Q: A phenylalanine on a target helix touches three hydrophobic side chains of a 63-residue minibinder. The target is 1,4-dihydroxy-2-naphthoyl-CoA hydrolase from Oscillatoriales.

Target sequence: MTDLGYIYKRTIRFQDTDAAGVVYFANILAICHEAYEASLNQAGINLKSFFVNPDFAIPIVHASVDFRFPLFCGDQILIELNSEIINENSFKIQYEIGLDNSNQLIAEAITKHICINPKTRQRQPLPSAIIHWLEKA

Starting binder: SLIRGFKVVIFEKDGRVYMRASGIDPMGGAFEAELSYRADDPDIERHAAQIRAGSEKELASRQ

Predicted starting complex, target first:
Amino acid sequence: MTDLGYIYKRTIRFQDTDAAGVVYFANILAICHEAYEASLNQAGINLKSFFVNPDFAIPIVHASVDFRFPLFCGDQILIELNSEIINENSFKIQYEIGLDNSNQLIAEAITKHICINPKTRQRQPLPSAIIHWLEKA
Amino acid sequence: SLIRGFKVVIFEKDGRVYMRASGIDPMGGAFEAELSYRADDPDIERHAAQIRAGSEKELASRQ
């Protein structure tokens, strides 16, 4: 795992919660995706061209979330990203989610990403800019 | 339904409840998700109901 050196700060919104006032699982993954986008942007990767690219697409094919404690509207969280290259075509990001004023781990998420050709949908090598982003320590 | 072969497996191990969902979207893209909660999570039944209902777009590949 490589520490990407990025910490994403975020306040839990009412719209992130379900009827019981706890963060809905799909919304925690959406918040993690915000952090992933922010990390790419900090590394100088243009998000418009990254997500709408004629030469590659990097979809998520697996996600997991380990919930230890619930999150409620108004909670201020920090998300720390770590990365691992799996092979020439794929990588994973680990998200460590904690409260801003605590070192308590609230949740941990993992996403696995594969690089494909957008037209053929066949796997292809990761772009060099993405490899450089993943290897930064 | 837009996701083919949607499956949910829920089990408990070592004080945690695991909820696995998987499927294949209409374009043939595979996706899987795994959530885990403390077994004493007061909302376990609601979490299970939510994943069994299956939000196809929320569980499909992201971008």

How do they meet?

A: That residue is the target's Phe25. The binder's helix lies across it, while the binder's third strand pairs with the target's backbone from Val61 to Phe67. All structures and binding changes here are computed, with no measurement to confirm them.

Q: The starting binder is our reference. Its Gly29 grazes target Arg121, and its Ile51 rests on Phe25. What do isoleucine in place of Gly29 and phenylalanine in place of Ile51 do?

A: They greatly enhance predicted binding, and this becomes the reference. Ile29 reaches target Ile116, and Phe51 meets Phe25. Added hydrophobic surface and aromatic pairing may both contribute.

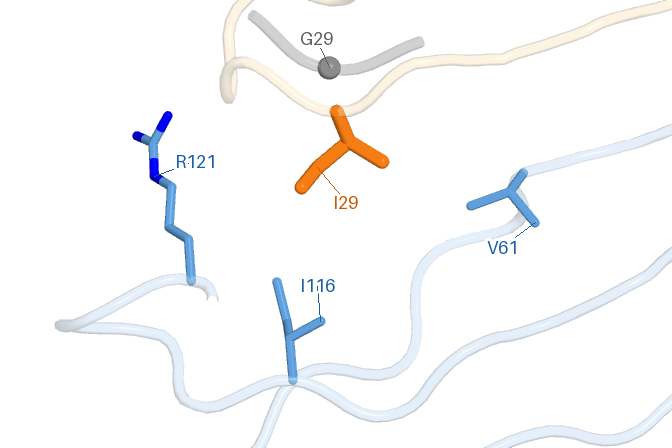
Isoleucine (orange) in place of Gly29 (gray), with target Val61, Ile116 and Arg121 (blue). These views use one predicted model apiece and draw its polar contacts as dashes; the text goes by what most predictions agree on, which may be fewer bonds.

Q: Glu32 pairs with the backbone of target Val61 and Ala63; Arg38 skims target residues 67 to 69. Is binding preserved, improved or reduced with lysine in place of Glu32 and phenylalanine in place of Arg38?

A: Reduced, in the prediction, so the reference stays. Lys32 keeps the pairing and touches target His62, while Phe38 meets target Arg68. These contacts don't explain the loss.

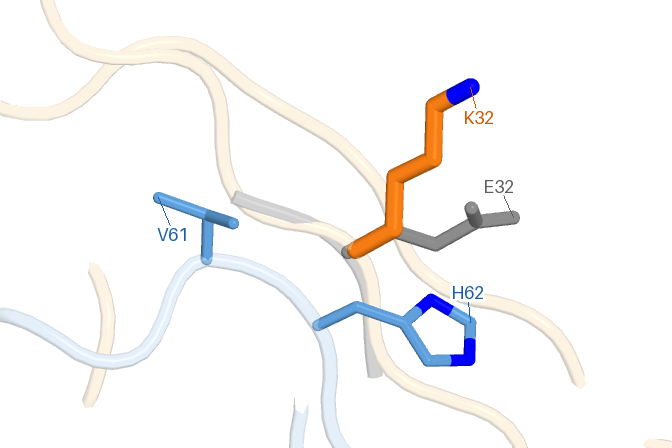
Lysine in place of Glu32, beside target Val61 and His62.

Q: Arg16 forms a salt bridge with target Asp66 and bonds to target Phe67's backbone; Ile29 touches target Ile116. With glutamate in place of Arg16 and serine in place of Ile29, how well does it bind?

A: Probably far less well, and both are dropped. No reliable pose emerges, but charge repulsion from Asp66 and lost hydrophobic contact are plausible causes.

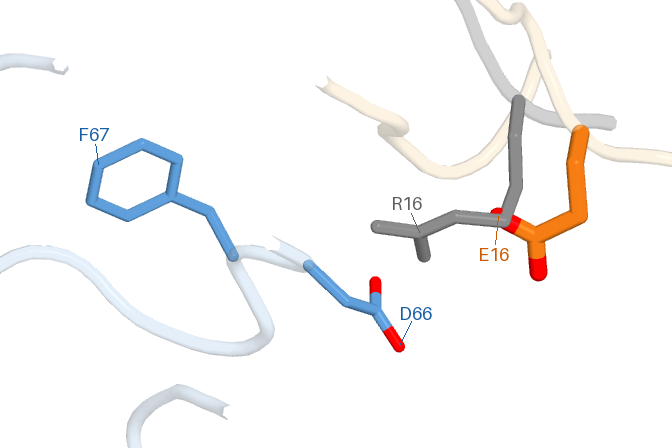
Glutamate in place of Arg16, with target Asp66 and Phe67.

Q: Is methionine in place of strand-paired Glu32, with tyrosine in place of Arg46, deleterious? Arg46 makes a salt bridge to target Asp18 and touches target Ala20.

A: Yes, it is predicted to be deleterious. Met32 keeps the pairing and Tyr46 hydrogen-bonds to Asp18, but the salt bridge goes, and binder Gln50 loses target Asp18 and Tyr24. That weaker polar network may be responsible.

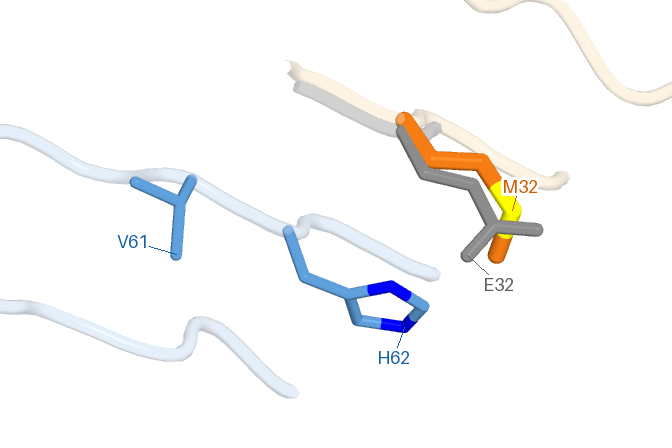
Methionine in place of Glu32, beside target Val61 and His62.

Q: Asp43 brushes target Val22; Gln50 hydrogen-bonds to target Asp18 and lies against target Tyr24. What do valine in place of Asp43 and histidine in place of Gln50 do?

A: They severely impair modelled binding. Val43 settles against Val22, and His50 keeps Tyr24 but loses Asp18. That bond may matter, even though binder His47 now reaches Asp18.

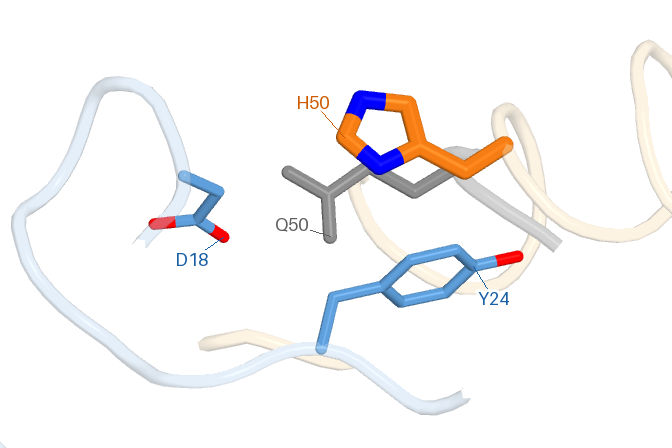
Histidine in place of Gln50, near target Asp18 and Tyr24.

Q: Arg38 has only glancing contacts, while Glu58 leans on target Tyr24 and Ala26. How does binding fare with proline in place of Arg38 and valine in place of Glu58?

A: It is predicted to improve, giving a new reference. Pro38 stays peripheral, while Val58 covers target Phe25 and Ala26. That nonpolar patch plausibly suits valine better than a carboxylate, though either mutation could contribute.

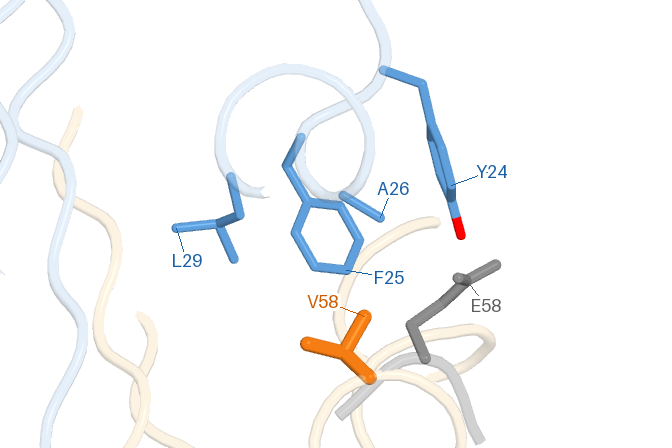
Valine in place of Glu58, with target Tyr24, Phe25, Ala26 and Leu29.

Q: Gln50 still holds target Asp18, and Arg62 grazes target Pro59 and Ile60. How well does it bind with glycine in place of Gln50 and valine in place of Arg62?

A: Probably less well than the reference. Gly50's backbone bonds to target Tyr24, and Val62 hardly reaches Ile60. Glycine gives up the Asp18 bond and may also loosen the helix.

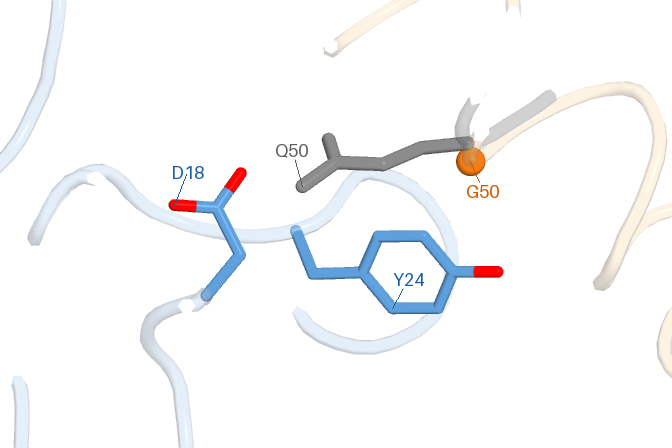
Glycine in place of Gln50, near target Asp18 and Tyr24.

Q: Met27 touches target Arg121; Glu34 pairs with target Ala63 and Val65. Is aspartate in place of Met27, with glutamine in place of Glu34, deleterious?

A: No, it is computed to be neutral, and the reference stands. Asp27 adds a salt bridge to Arg121 without evident benefit. Gln34 keeps the pairing, which uses only backbone atoms.

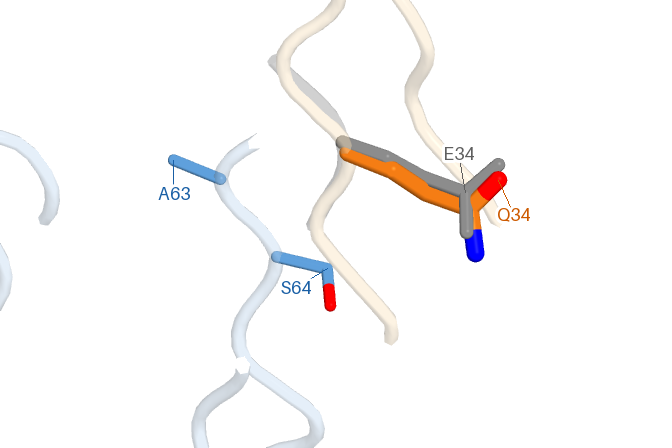
Glutamine in place of Glu34, beside target Ala63 and Ser64.

Q: Asp43 skims target Val22, and Phe51 sits against target Phe25. What do glutamate in place of Asp43 and lysine in place of Phe51 do?

A: They sharply impair predicted binding, leaving no trustworthy pose. Forcing lysine's charge into a hydrophobic contact seems the likelier cause, though it isn't isolated.

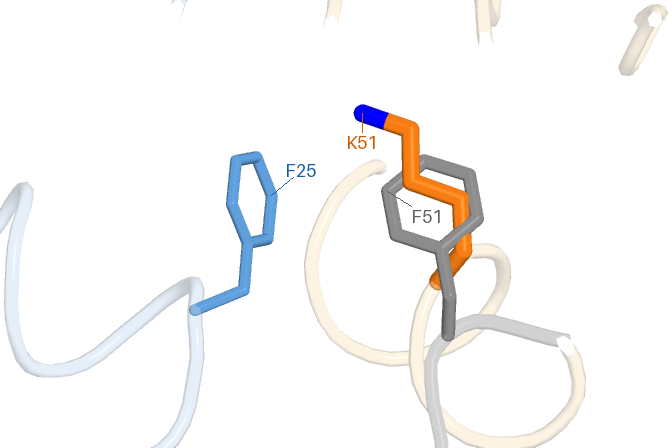
Lysine in place of Phe51, with target Phe25.

Q: Ala30 brushes target Val61, and Gln63 brushes target His33, Pro59 and Ile60. Is binding preserved, improved or reduced with valine in place of Ala30 and tryptophan in place of Gln63?

A: Preserved, by prediction, and neither is kept. Val30 remains marginal. Trp63 contacts target Leu29, His33 and Ile60 and gains a backbone bond to Ile60, so extra contacts need not bring a gain.

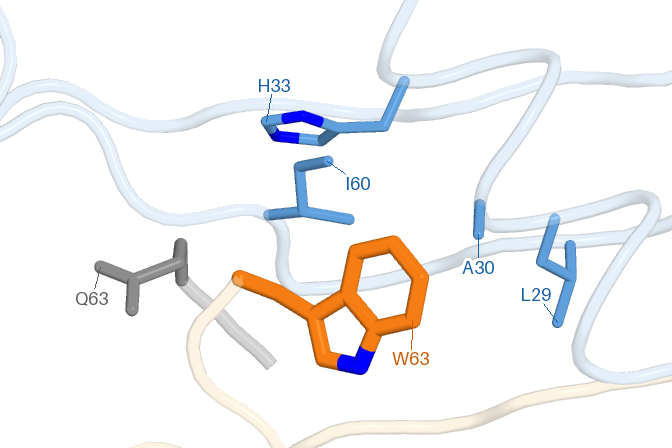
Tryptophan in place of Gln63, with target Leu29, Ala30, His33 and Ile60.

Q: In this reference, Glu32 also hydrogen-bonds to target His62, and Pro38 grazes target Phe67 and Arg68. How well does it bind with asparagine in place of Glu32 and glutamate in place of Pro38?

A: Probably about as well as before, so the reference holds. Asn32 reproduces glutamate's bonds and Glu38 scarcely meets Phe67, which may be why little changes.

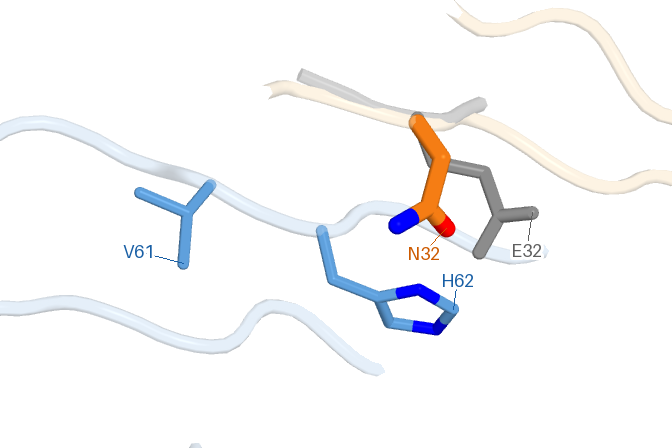
Asparagine in place of Glu32, beside target Val61 and His62.

Q: Ser36 pairs with target Val65 and Phe67 and hydrogen-bonds to target Asp66. Is lysine in place of Ser36, with glutamine in place of that same Glu32, deleterious?

A: No, the prediction is neutral, and neither carries forward. Both keep their backbone pairing, and Gln32 holds target His62. Lys36 merely touches Asp66, while binder Arg16 gains a salt bridge there, perhaps compensating.

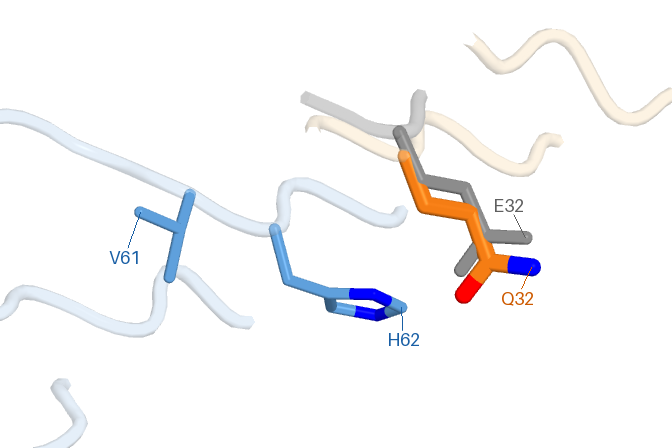
Glutamine in place of Glu32, beside target Val61 and His62.

Q: Ala33 hardly reaches target Ala63, and Arg62 only skims target Pro59 and Ile60. What do isoleucine in place of Ala33 and leucine in place of Arg62 do?

A: They enhance computed binding and enter the reference. Ile33 lightly brushes target Phe25 and Ala63. Leu62 nestles against Ile60 and Ala63, with a backbone bond to Ile60. Leucine's nonpolar reach may help, though its share cannot be separated from isoleucine's.

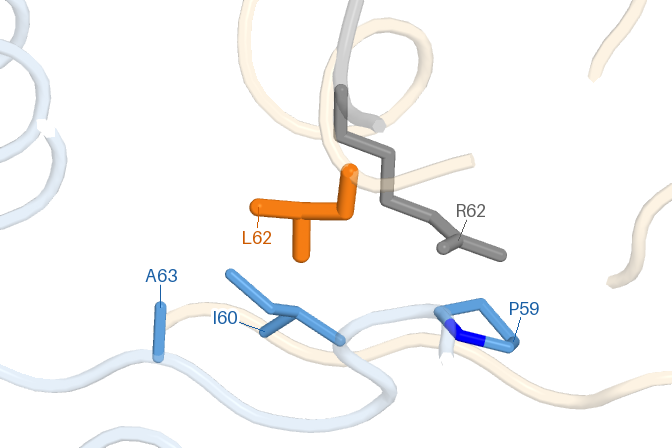
Leucine in place of Arg62, with target Pro59, Ile60 and Ala63.

Q: Met27 rests on target Arg121; Gln50 engages target Asp18 and Tyr24. How does binding fare with aspartate in place of Met27 and arginine in place of Gln50?

A: It is predicted to be preserved, leaving the reference unchanged. Asp27 forms a salt bridge with Arg121, and Arg50 forms one with Asp18 while retaining Tyr24. Arginine apparently can do glutamine's job.

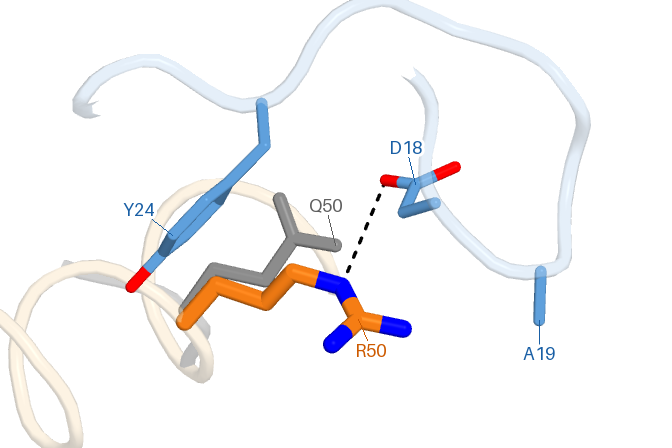
Arginine in place of Gln50, near target Asp18, Ala19 and Tyr24.

Q: With glutamate in place of Met27, which touches target Arg121, and serine in place of strand-paired Glu32, how well does it bind?

A: Probably about as well, and neither is adopted. Glu27 still touches Arg121, and Ser32 keeps the pairing and bonds to target His62. A small polar side chain seems sufficient there.

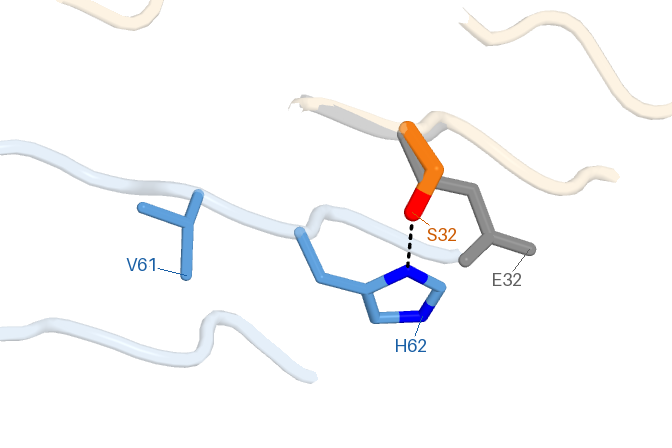
Serine in place of Glu32, beside target Val61 and His62.

Q: Ile29 now lies against target Arg121, and Phe51 against target Phe25. Is methionine in place of Ile29, with leucine in place of Phe51, deleterious?

A: Yes, according to the prediction. Met29 reaches target Val61, Ile114 and Ile116, and Leu51 still meets Phe25. Losing the aromatic ring may hurt, as may the contacts lost by binder Arg46 with target Ala20 and binder Leu62 with target Ala63.

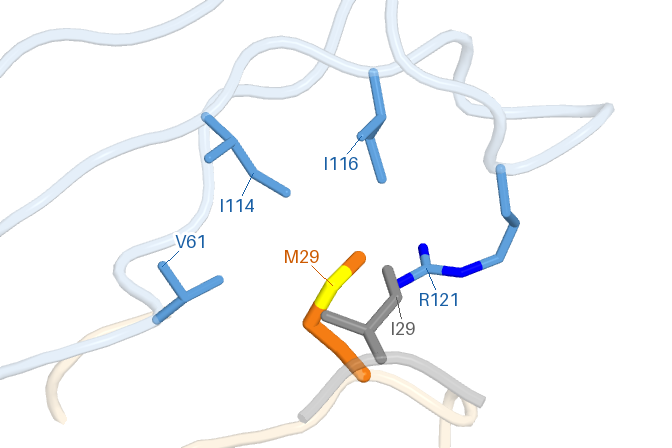
Methionine in place of Ile29, with target Val61, Ile114, Ile116 and Arg121.

Q: Asp25 forms a salt bridge with target Arg121. What does leucine in place of Asp25 do, together with methionine in place of Phe51, the partner of target Phe25?

A: The pair impairs predicted binding. Met51 keeps touching Phe25, but Leu25 finds no lasting contact, and binder Leu62 loses its backbone bond to target Ile60. Both the missing salt bridge and the missing ring could matter.

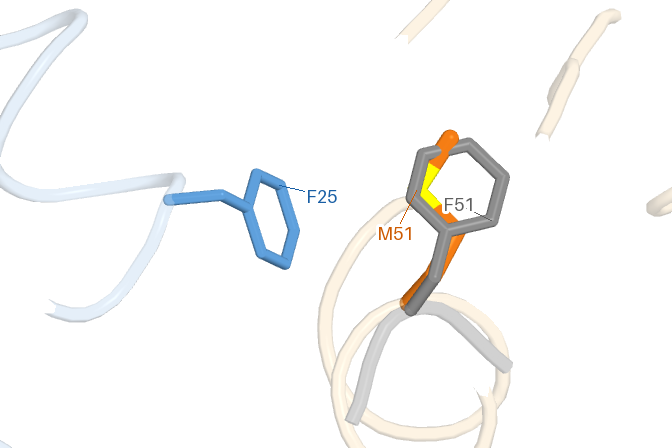
Methionine in place of Phe51, beside target Phe25.

Q: Ser22 has no stable target contact, while Val58 covers target Phe25 and Ala26. How well does it bind with threonine in place of Ser22 and isoleucine in place of Val58?

A: Probably about as well, so the reference remains. Thr22 also lacks a steady partner, and Ile58 covers the same patch, which seems to accept either branched side chain.

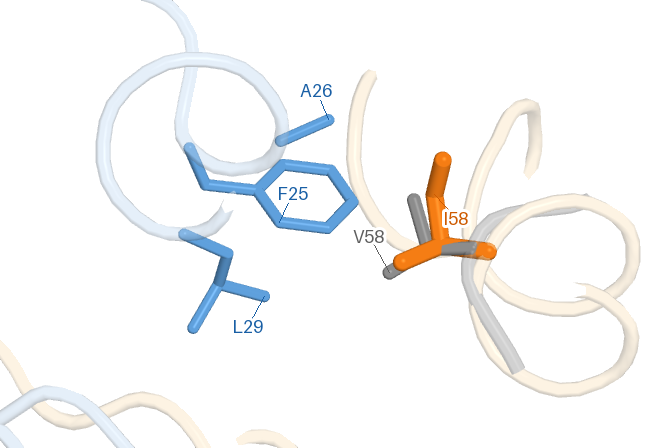
Isoleucine in place of Val58, with target Phe25, Ala26 and Leu29.

Q: Which design comes out best overall?

A: The one carrying Ile29, Ile33, Pro38, Phe51, Val58 and Leu62, which is predicted to bind far better than the start.

Its sequence: SLIRGFKVVIFEKDGRVYMRASGIDPMGIAFEIELSYPADDPDIERHAAQFRAGSEKVLASLQ

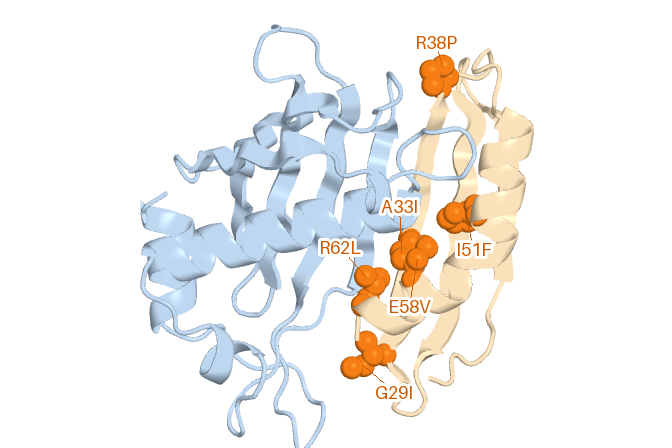
The final complex, with the target pale blue, the binder pale orange and side chains that differ from the start as orange spheres.

Q: What does this target want from a binder?

A: The predictions favor a strand whose positions 32, 34 and 36 pair with the target's backbone and tolerate several polar side chains. Beside it, they favor hydrophobic cover for target Phe25: binder Leu35, an aromatic ring at 51, and valine or isoleucine at 58. Leucine at 62 extends that surface to target Ile60, and isoleucine at 29 accompanies a large gain.

Around this core, they favor binder Arg46 and glutamine or arginine at 50 facing target Asp18, binder Arg16 near target Asp66, and binder Asp25 opposite target Arg121. They argue against lysine at 51, an acid at 16, and giving up the Asp18 contacts. Because the mutations come in pairs, each preference at a single position remains an inference.